# Edits to a nanobody designed against the UPF0250 protein DEQ32_07065

Target sequence: MNELEAPNISFPCDYPIKVVGDTRAGLHEDVYEIVLKHDPSLTTDKVSQRTSRKGNFISISFMLRAVGQEQLEALFDDLKKLEAVRMVL

Starting nanobody (VHH) sequence: EVQLVESGGGVVQPGGSLRLSCAASGFTVSENYLYWYRQAAGIERELIASINIAGVTSYVKSVKGRFTISRDNSENTMYLQMNSLRAEDTGLYYCAKLIGNDLNFDVDDPDDAFYWGQGTLVTVSS

Predicted structure:
Amino acid sequence: MNELEAPNISFPCDYPIKVVGDTRAGLHEDVYEIVLKHDPSLTTDKVSQRTSRKGNFISISFMLRAVGQEQLEALFDDLKKLEAVRMVL
Amino acid sequence: EVQLVESGGGVVQPGGSLRLSCAASGFTVSENYLYWYRQAAGIERELIASINIAGVTSYVKSVKGRFTISRDNSENTMYLQMNSLRAEDTGLYYCAKLIGNDLNFDVDDPDDAFYWGQGTLVTVSS
Repeated sequence: MNELEAPNISFPCDYPIKVVGDTRAGLHEDVYEIVLKHDPSLTTDKVSQRTSRKGNFISISFMLRAVGQEQLEALFDDLKKLEAVRMVL
Repeated sequence: EVQLVESGGGVVQPGGSLRLSCAASGFTVSENYLYWYRQAAGIERELIASINIAGVTSYVKSVKGRFTISRDNSENTMYLQMNSLRAEDTGLYYCAKLIGNDLNFDVDDPDDAFYWGQGTLVTVSS
């Protein structure tokens, strides 16, 4: 069955992730706290923030120390639970 | 040469379903960050769905639960299954491939970050 292909990622690796959310106070802190639970090596210098051109969204980008597929899936699920988060890329 | 060709658009009644295809050449769909954007008349393109190289999918709230992104490596094609379609889903649907796996792009201004298809029109009307 070839309709779906398993990811071809060599763990561990540095894995870029972008969280797109509605502009609201505290979103960066909430995202940081969630990511830290999945990657204890996270530091503030690995995280950046950008406001979209129209100012309606913020993007929080970070480099995750990814150690496995289950970690990535669990992290994405936790991030998506935040009300202000629209997408995790 | 990287190429993306969308198909499967059409006219459908509210509550109906469509499956869009994005046929890819010049790259392997499972090794790339891929996206669906849509554009309604008079509005800028908006990101609606993504699939990353880990196979993890994400959707904007307005389509979550109704739309499903998937891929088929044997056909080198990405799909968007759209169920429970509404009038506000009407628009031109584009698939897009991220250049170089660099996520440092502006979601509202993605032109330089992606290779784009031509778009396929979806019209939802009673």

The target was the UPF0250 protein DEQ32_07065 from Gammaproteobacteria, or possibly one domain of it. Every structure and binding effect described here was predicted by computation, and none was measured. Residues are numbered sequentially along each chain, without an antibody numbering scheme.

The site spanned a helical surface of the target (Gln69, Phe76, Lys80), several strands (Tyr15 to Val20, Arg50, Phe57, Met87 to Leu89) and a basic loop (Ser52, Arg53, Lys54). In the starting model, the binder's CDR2 met the helical surface and the C-terminal strand, while its CDR3 ran along the Lys18 strand to the basic loop. A script chose the edits, and each step was made on, and compared with, the current lead, meaning the best design up to that point.

Step 1. Ser30→Thr and Tyr33→Phe in CDR1 were combined with Asp106→Phe and Asp108→Glu in CDR3, and the variant ranked worse than the starting design. Binder Asp106 had hydrogen-bonded to the backbone of target Arg53, and binder Asp108 to target Ser52, whereas the CDR1 residues only grazed the target. Phenylalanine cannot replace a carboxylate as a hydrogen-bond partner, and glutamate moves that group outward, so the CDR3 edits were plausible causes. The variant could not be placed reliably on the target, however, and no edit was isolated.

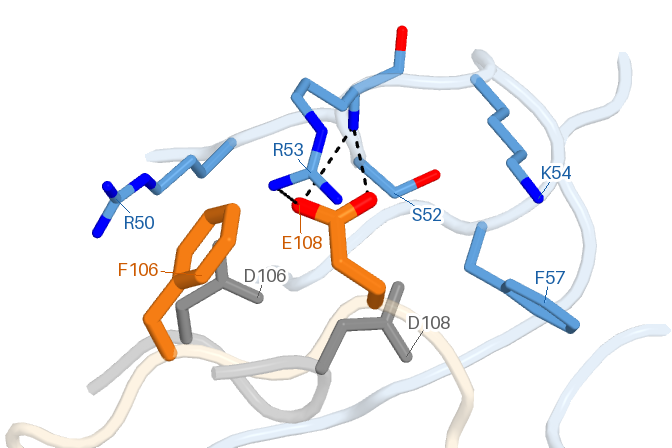
Binder Asp108→Glu and Asp106→Phe beside target Ser52, Arg53, Lys54 and Phe57, with old side chains in gray, new ones in orange and target residues in blue. Only one of the repeated predictions is pictured each time, with dashes for its possible hydrogen bonds; the discussion ignores those that don't recur across predictions.

Step 2. Tyr33→His in CDR1, Ile53→Leu and Thr57→Tyr in CDR2, and Phe105→Tyr in CDR3 were together predicted to be tolerated, leaving the current lead in place. Binder positions 57 and 105 kept their hydrogen bonds to target Lys80 and Lys18, respectively. These bonds involved backbone atoms, which may explain their indifference to the edits, and the new ring at 105 still lay against target Lys18. Binder Leu53 gained packing on target Tyr15, while binder His33 remained peripheral.

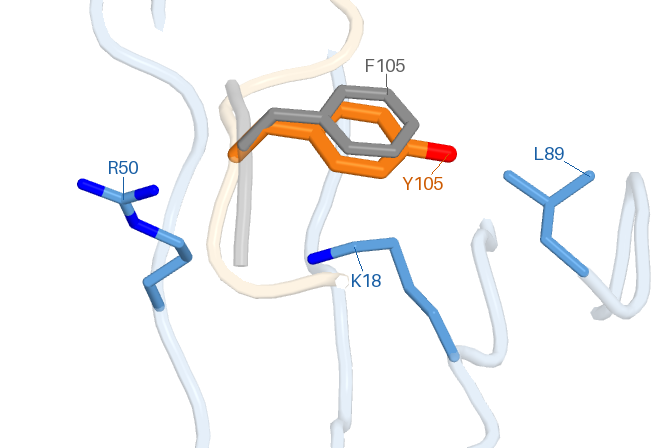
Binder Phe105→Tyr with target Lys18, Arg50 and Leu89.

Step 3. Asn101→Phe in CDR3 left the ranking about the same and was not kept. Both side chains made only glancing contact with target Pro16. An aromatic ring generally helps when it can be buried, and this position apparently offered it little target surface.

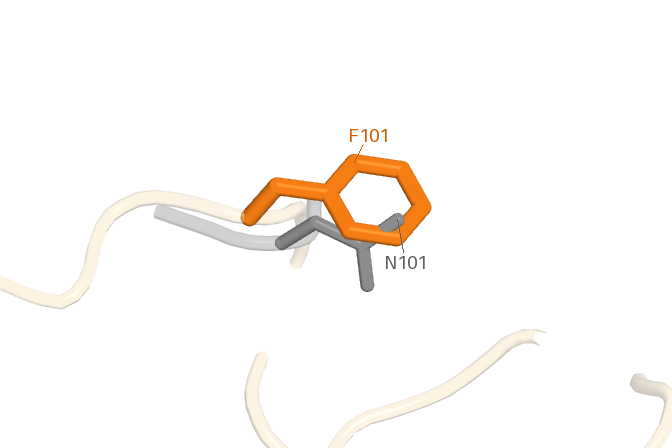
Binder Asn101→Phe, with no target residue near enough to be drawn.

Step 4. With Tyr33→Asn in CDR1 and Phe105→Trp, Asp108→Glu and Asp109→Gly in CDR3, the modelled interaction got weaker. In the current lead, binder Phe105 rested on target Lys18, binder Asp108 engaged target Ser52 and Phe57, and the other edited residues lay at the margin. No dependable pose emerged for the variant. It shared Asp108→Glu with step 1, which cast suspicion on the longer acid without establishing it as the cause.

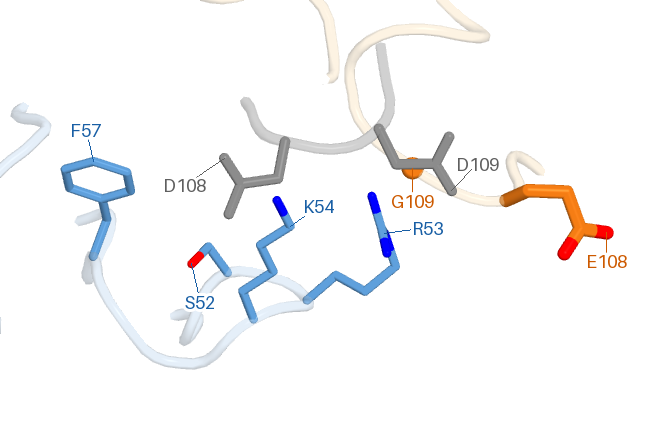
Binder Asp108→Glu and Asp109→Gly, overlaid on the earlier design's pose, with target Ser52, Arg53, Lys54 and Phe57.

Step 5. Asp106→Val, made alone in CDR3, was expected to reduce affinity. Valine has no side-chain oxygen with which to keep the aspartate's hydrogen bond to the backbone of target Arg53, and it also removes a negative charge beside a basic loop. Either loss could have mattered, although the variant's placement was too uncertain to show its contacts.

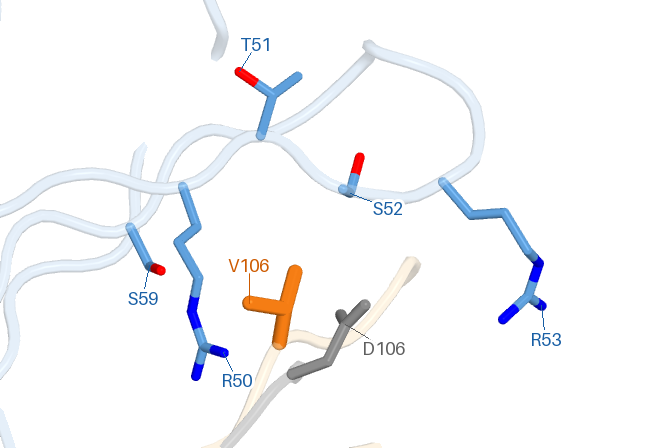
Binder Asp106→Val with target Arg50, Thr51, Ser52 and Arg53.

Step 6. The CDR2 edit Ser58→Asp ranked level with the current lead and was not adopted. The serine had sat against target Met87 and Val88, hydrogen-bonding to the Val88 backbone. Aspartate preserved that bond and the Met87 contact, and added a salt bridge to target Lys80. The cost of stripping water from the charged groups may have offset their attraction.

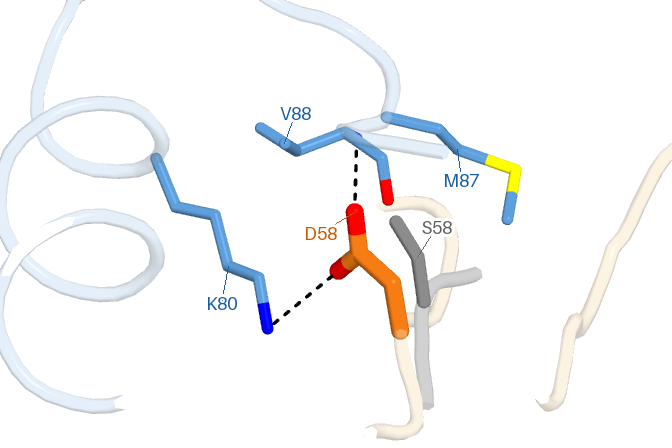
Binder Ser58→Asp with target Lys80, Met87 and Val88.

Step 7. Ser50→Tyr in CDR2 was predicted to be damaging. The serine had lain just within reach of target Met87, Val88 and Leu89, and the tyrosine variant gave no trustworthy pose. One inference was that the gap between the binder and this strand was too narrow for a ring.

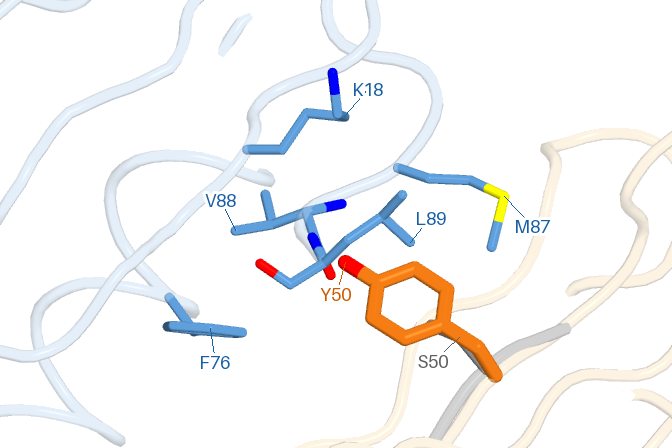
Binder Ser50→Tyr, overlaid on the earlier design's pose, with target Lys18, Phe76 and Met87 to Leu89.

Step 8. Ser50→Leu, at the same position, ranked worse. Leucine would seem a chemical match for the hydrophobic target residues Met87 to Leu89, which serine only brushed, yet the complex could not be modelled with confidence. Taken with the tyrosine result, this suggested that small size mattered more here than hydrophobicity.

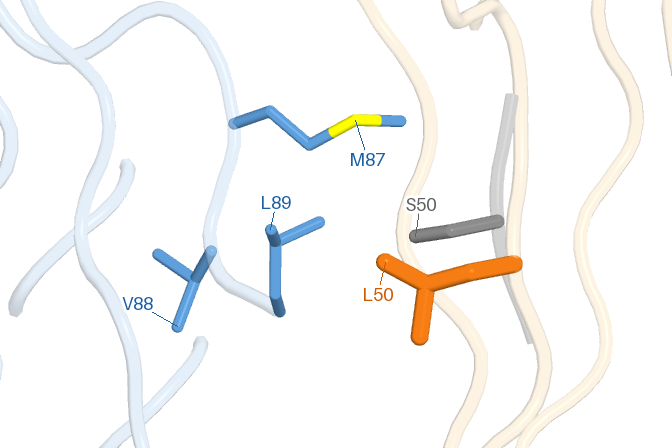
Binder Ser50→Leu with target Met87, Val88 and Leu89.

Step 9. Val107→Ser in CDR3 weakened the modelled interaction. The valine had made a nonpolar contact with target Val20, which a smaller, polar serine would be poorly suited to maintain. Loss of that packing was the likely explanation, though no reliable pose was available to confirm it.

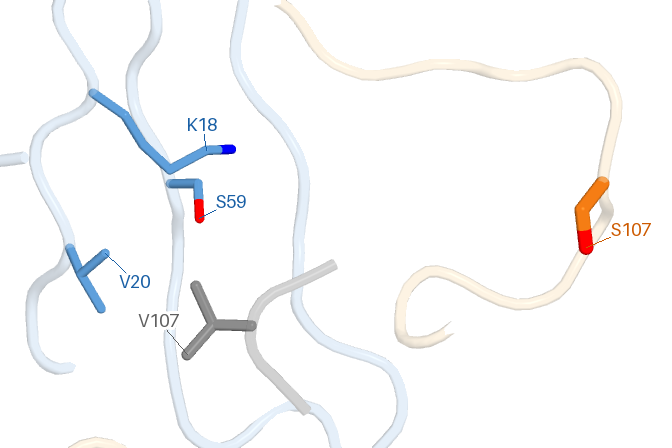
Binder Val107→Ser, overlaid on the earlier design's pose, with target Lys18, Val20 and Ser59.

Step 10. A variant carrying Ser30→Gly in CDR1, Ser58→Thr in CDR2, and Leu103→Phe and Asn104→Pro in CDR3 ranked worse, so the starting design remained the current lead. Binder Leu103 had lain across target Pro16, Ile17 and Lys18, with a backbone hydrogen bond to Lys18. Binder Asn104 had bonded to target Arg50, and binder Ser58 to the backbone of target Val88. A bulky ring followed by a rigid proline might have distorted CDR3, but the new pose was uncertain and the edits could not be separated.

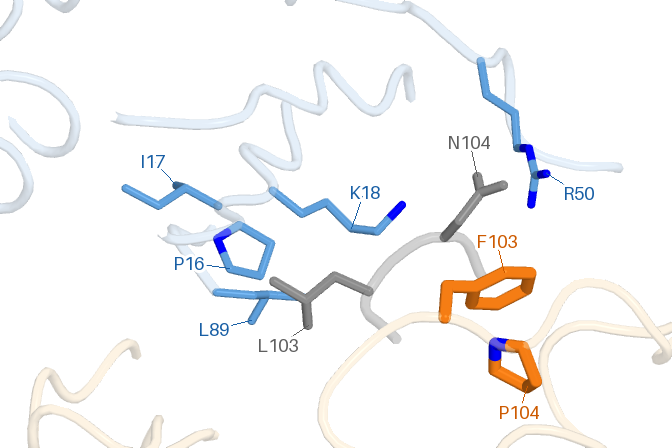
Binder Leu103→Phe and Asn104→Pro, overlaid on the earlier design's pose, with target Pro16, Ile17, Lys18 and Arg50.

Step 11. Val56→Leu in CDR2 ranked far better, and this variant became the current lead. Valine had packed against target Phe76, whereas leucine also reached Leu72 and Glu73 on the same helical surface. The longer side chain presumably buried more nonpolar area. A hydrogen bond from binder framework Lys61 to the backbone of target Glu83 disappeared, but its loss was evidently outweighed.

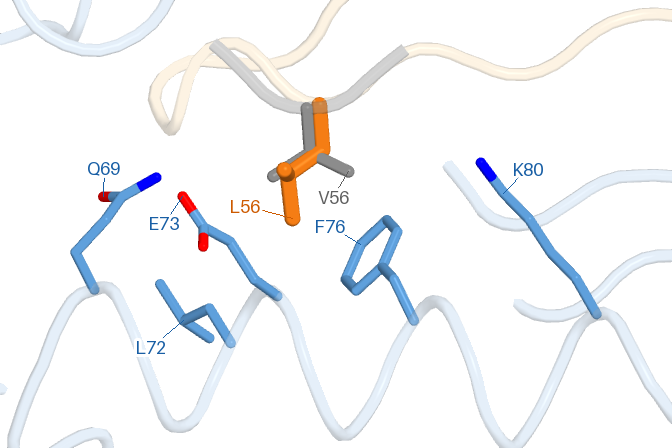
Binder Val56→Leu with target Gln69, Leu72, Glu73, Phe76 and Lys80.

Step 12. Asn52→Asp in CDR2, together with Asn101→Asp, Leu103→Ile and Asp108→Thr in CDR3, was expected to reduce affinity. In the current lead, binder Asp108 was hydrogen-bonded to target Ser52, Lys54 and Asn56, but threonine retained only the packing against target Phe57. Binder Glu44 also lost its salt bridge to target Lys54, and binder Leu56 its contact with target Glu73. Elsewhere, binder Asp52 kept the bond to target Tyr15, binder Ile103 kept the strand contacts and added target Ser61, and binder Asp101 made no steady contact. The looser hold on the basic loop was the most plausible cause, although it was not tested alone.

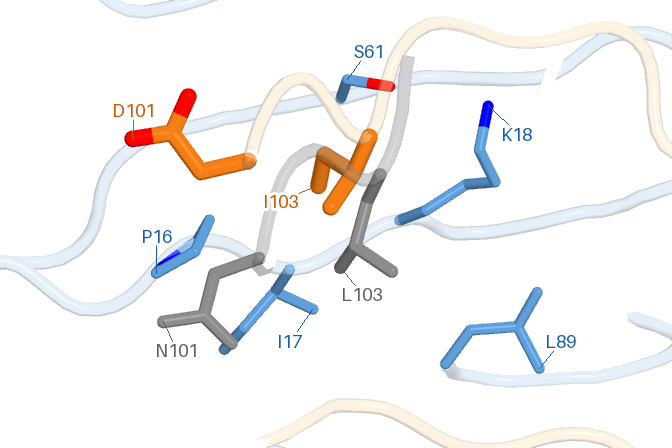
Binder Leu103→Ile and Asn101→Asp with target Pro16, Ile17, Lys18 and Ser61.

Step 13. After Ser58→Phe in CDR2, the modelled interaction got much weaker. The ring touched target Lys80, Arg86 and Met87 but could not make the serine's hydrogen bond to the backbone of target Val88. In the binder framework, Leu47 lost its packing on target Leu89, as did Val60 on target Met87. The bulky residue therefore seemed both to remove a polar anchor and to hold its neighbours away from the strand.

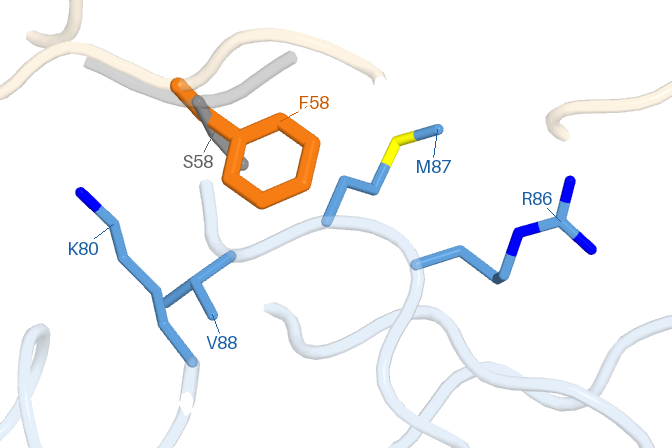
Binder Ser58→Phe with target Lys80, Arg86, Met87 and Val88.

Step 14. Asn104→Asp in CDR3 was predicted to be tolerated, with no clear gain, and was not carried forward. Hydrogen bonding to target Arg50 gave way to a salt bridge with the same residue. The neutral and charged pairings appeared to be of similar value.

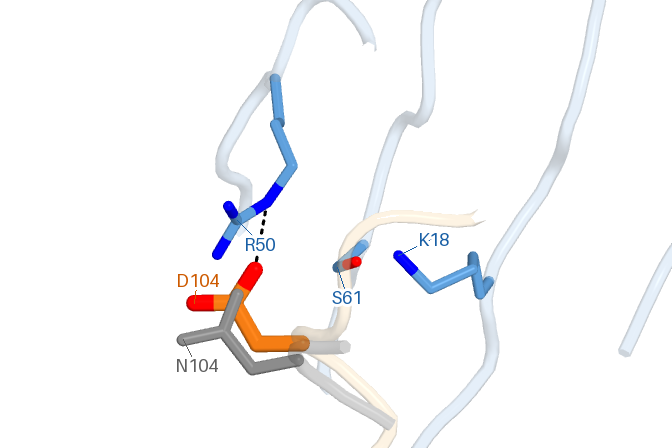
Binder Asn104→Asp with target Lys18, Arg50 and Ser61.

Step 15. Ile53→Thr in CDR2 was predicted to be advantageous and joined Leu56 in the current lead. Isoleucine had only skimmed target Pro7, Ile9 and Tyr15. Threonine settled against Tyr15 and hydrogen-bonded to it through both side chain and backbone, while binder Asn52 gave up its own bond to that tyrosine. Leucine had also packed there in step 2, among other edits and without net benefit, which suggested that the polar bonding was the useful addition.

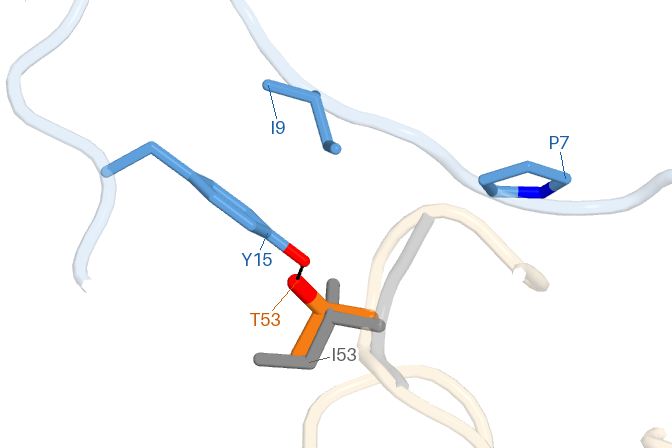
Binder Ile53→Thr with target Pro7, Ile9 and Tyr15.

Step 16. The combination of Ser58→Asp in CDR2 with Asn104→Asp, Phe105→Trp and Val107→Ile in CDR3 was expected to enhance affinity, and all four edits entered the current lead. Binder Asp58 and Asp104 formed salt bridges with target Lys80 and Arg50, respectively. Tryptophan extended the packing at 105 from target Lys18 to Leu89, and isoleucine extended that at 107 from target Val20 to Phe57. Binder Asp108 also gained a bond to the backbone of target Arg53. Each new aspartate had been neutral alone in earlier designs, which pointed toward the larger hydrophobic residues or a joint effect, but no single edit could be credited.

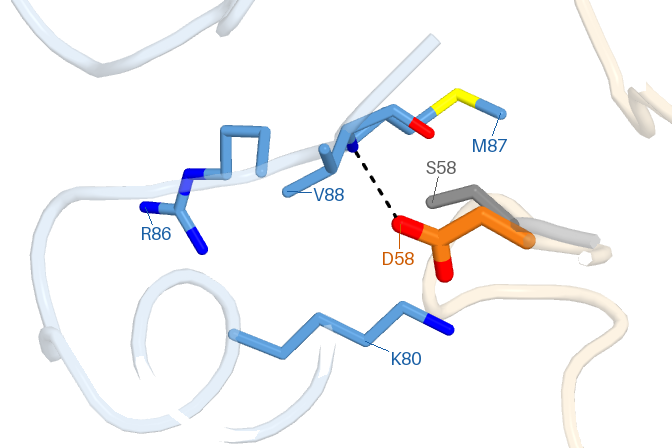
Binder Ser58→Asp with target Lys80, Arg86, Met87 and Val88.

Step 17. Asp106→Glu in CDR3 ranked far worse. The aspartate had fitted against target Arg50, Ser52 and Arg53 while bonding to the Arg53 backbone, and the glutamate variant could not be positioned with confidence. Because the charge was unchanged, the extra methylene probably put the carboxylate out of register with the loop. Along with the valine result, this implied a need for both polar character and short reach.

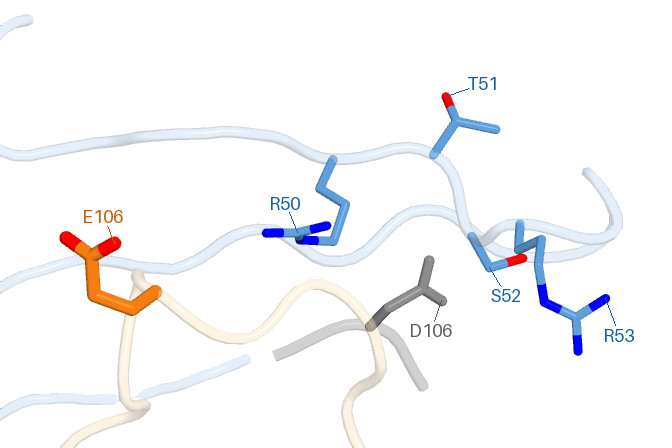
Binder Asp106→Glu, overlaid on the earlier design's pose, with target Arg50, Thr51, Ser52 and Arg53.

Step 18. The CDR3 reversion Asp104→Asn left the modelled interaction essentially unchanged, and the current lead kept its aspartate. The salt bridge to target Arg50 vanished while the backbone hydrogen bond to that residue persisted. In agreement with step 14, the charge at this position seemed to contribute little.

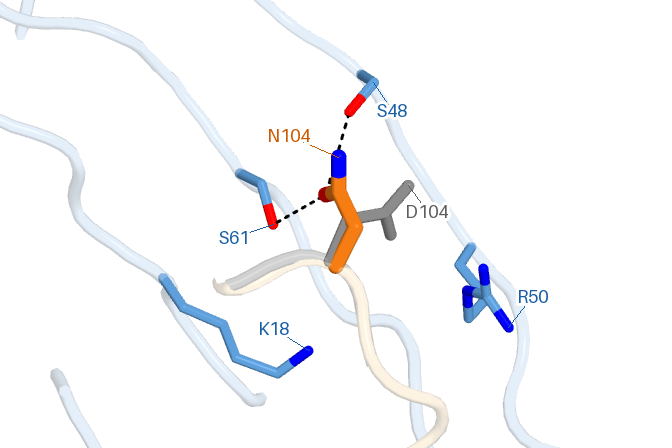
Binder Asp104→Asn with target Lys18, Ser48, Arg50 and Ser61.

The best design overall was that of step 16, which carried Ile53→Thr, Val56→Leu, Ser58→Asp, Asn104→Asp, Phe105→Trp and Val107→Ile. It ranked far better than the starting design, and its interface was predicted with confidence.

Final sequence: EVQLVESGGGVVQPGGSLRLSCAASGFTVSENYLYWYRQAAGIERELIASINTAGLTDYVKSVKGRFTISRDNSENTMYLQMNSLRAEDTGLYYCAKLIGNDLDWDIDDPDDAFYWGQGTLVTVSS

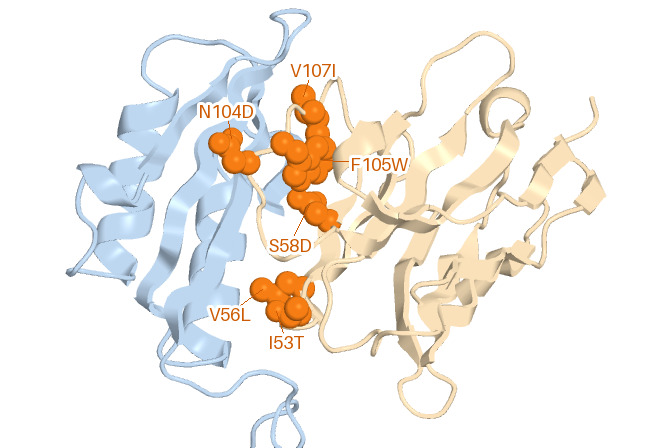
The whole final complex, with the target in pale blue, the binder in pale orange and the side chains that differ from the start as orange spheres.

In the binder's CDR2, the predictions favored an aliphatic residue at 56 long enough to span target Leu72, Glu73 and Phe76; leucine there gave the largest gain. They also favored threonine at 53, as a small hydrogen-bonding partner for target Tyr15, and serine or aspartate at 58, bonded to the backbone of target Val88. Binder Tyr35, Leu47 and Val60 covered target Met87 and Leu89 nearby, but were never varied.

In CDR3, the favored design laid hydrophobic side chains over the target's strands: binder Leu103 on target Pro16 to Lys18, Trp105 on target Lys18 and Leu89, and Ile107 on target Val20 and Phe57. Support for the last two came only from a combined step. Short acidic side chains were preferred against the basic loop, clearly at binder position 106 and more tentatively at 108, while 104 accepted either asparagine or aspartate.

The predictions argued against bulky residues at binder positions 50 and 58, a small polar residue at 107, and replacement of Asp106, even by glutamate. An aromatic ring at the peripheral position 101 brought no predicted benefit, and neither did a salt bridge added alone at 58 or 104. Overall, they favored close nonpolar packing and well-placed hydrogen bonds over additional charge.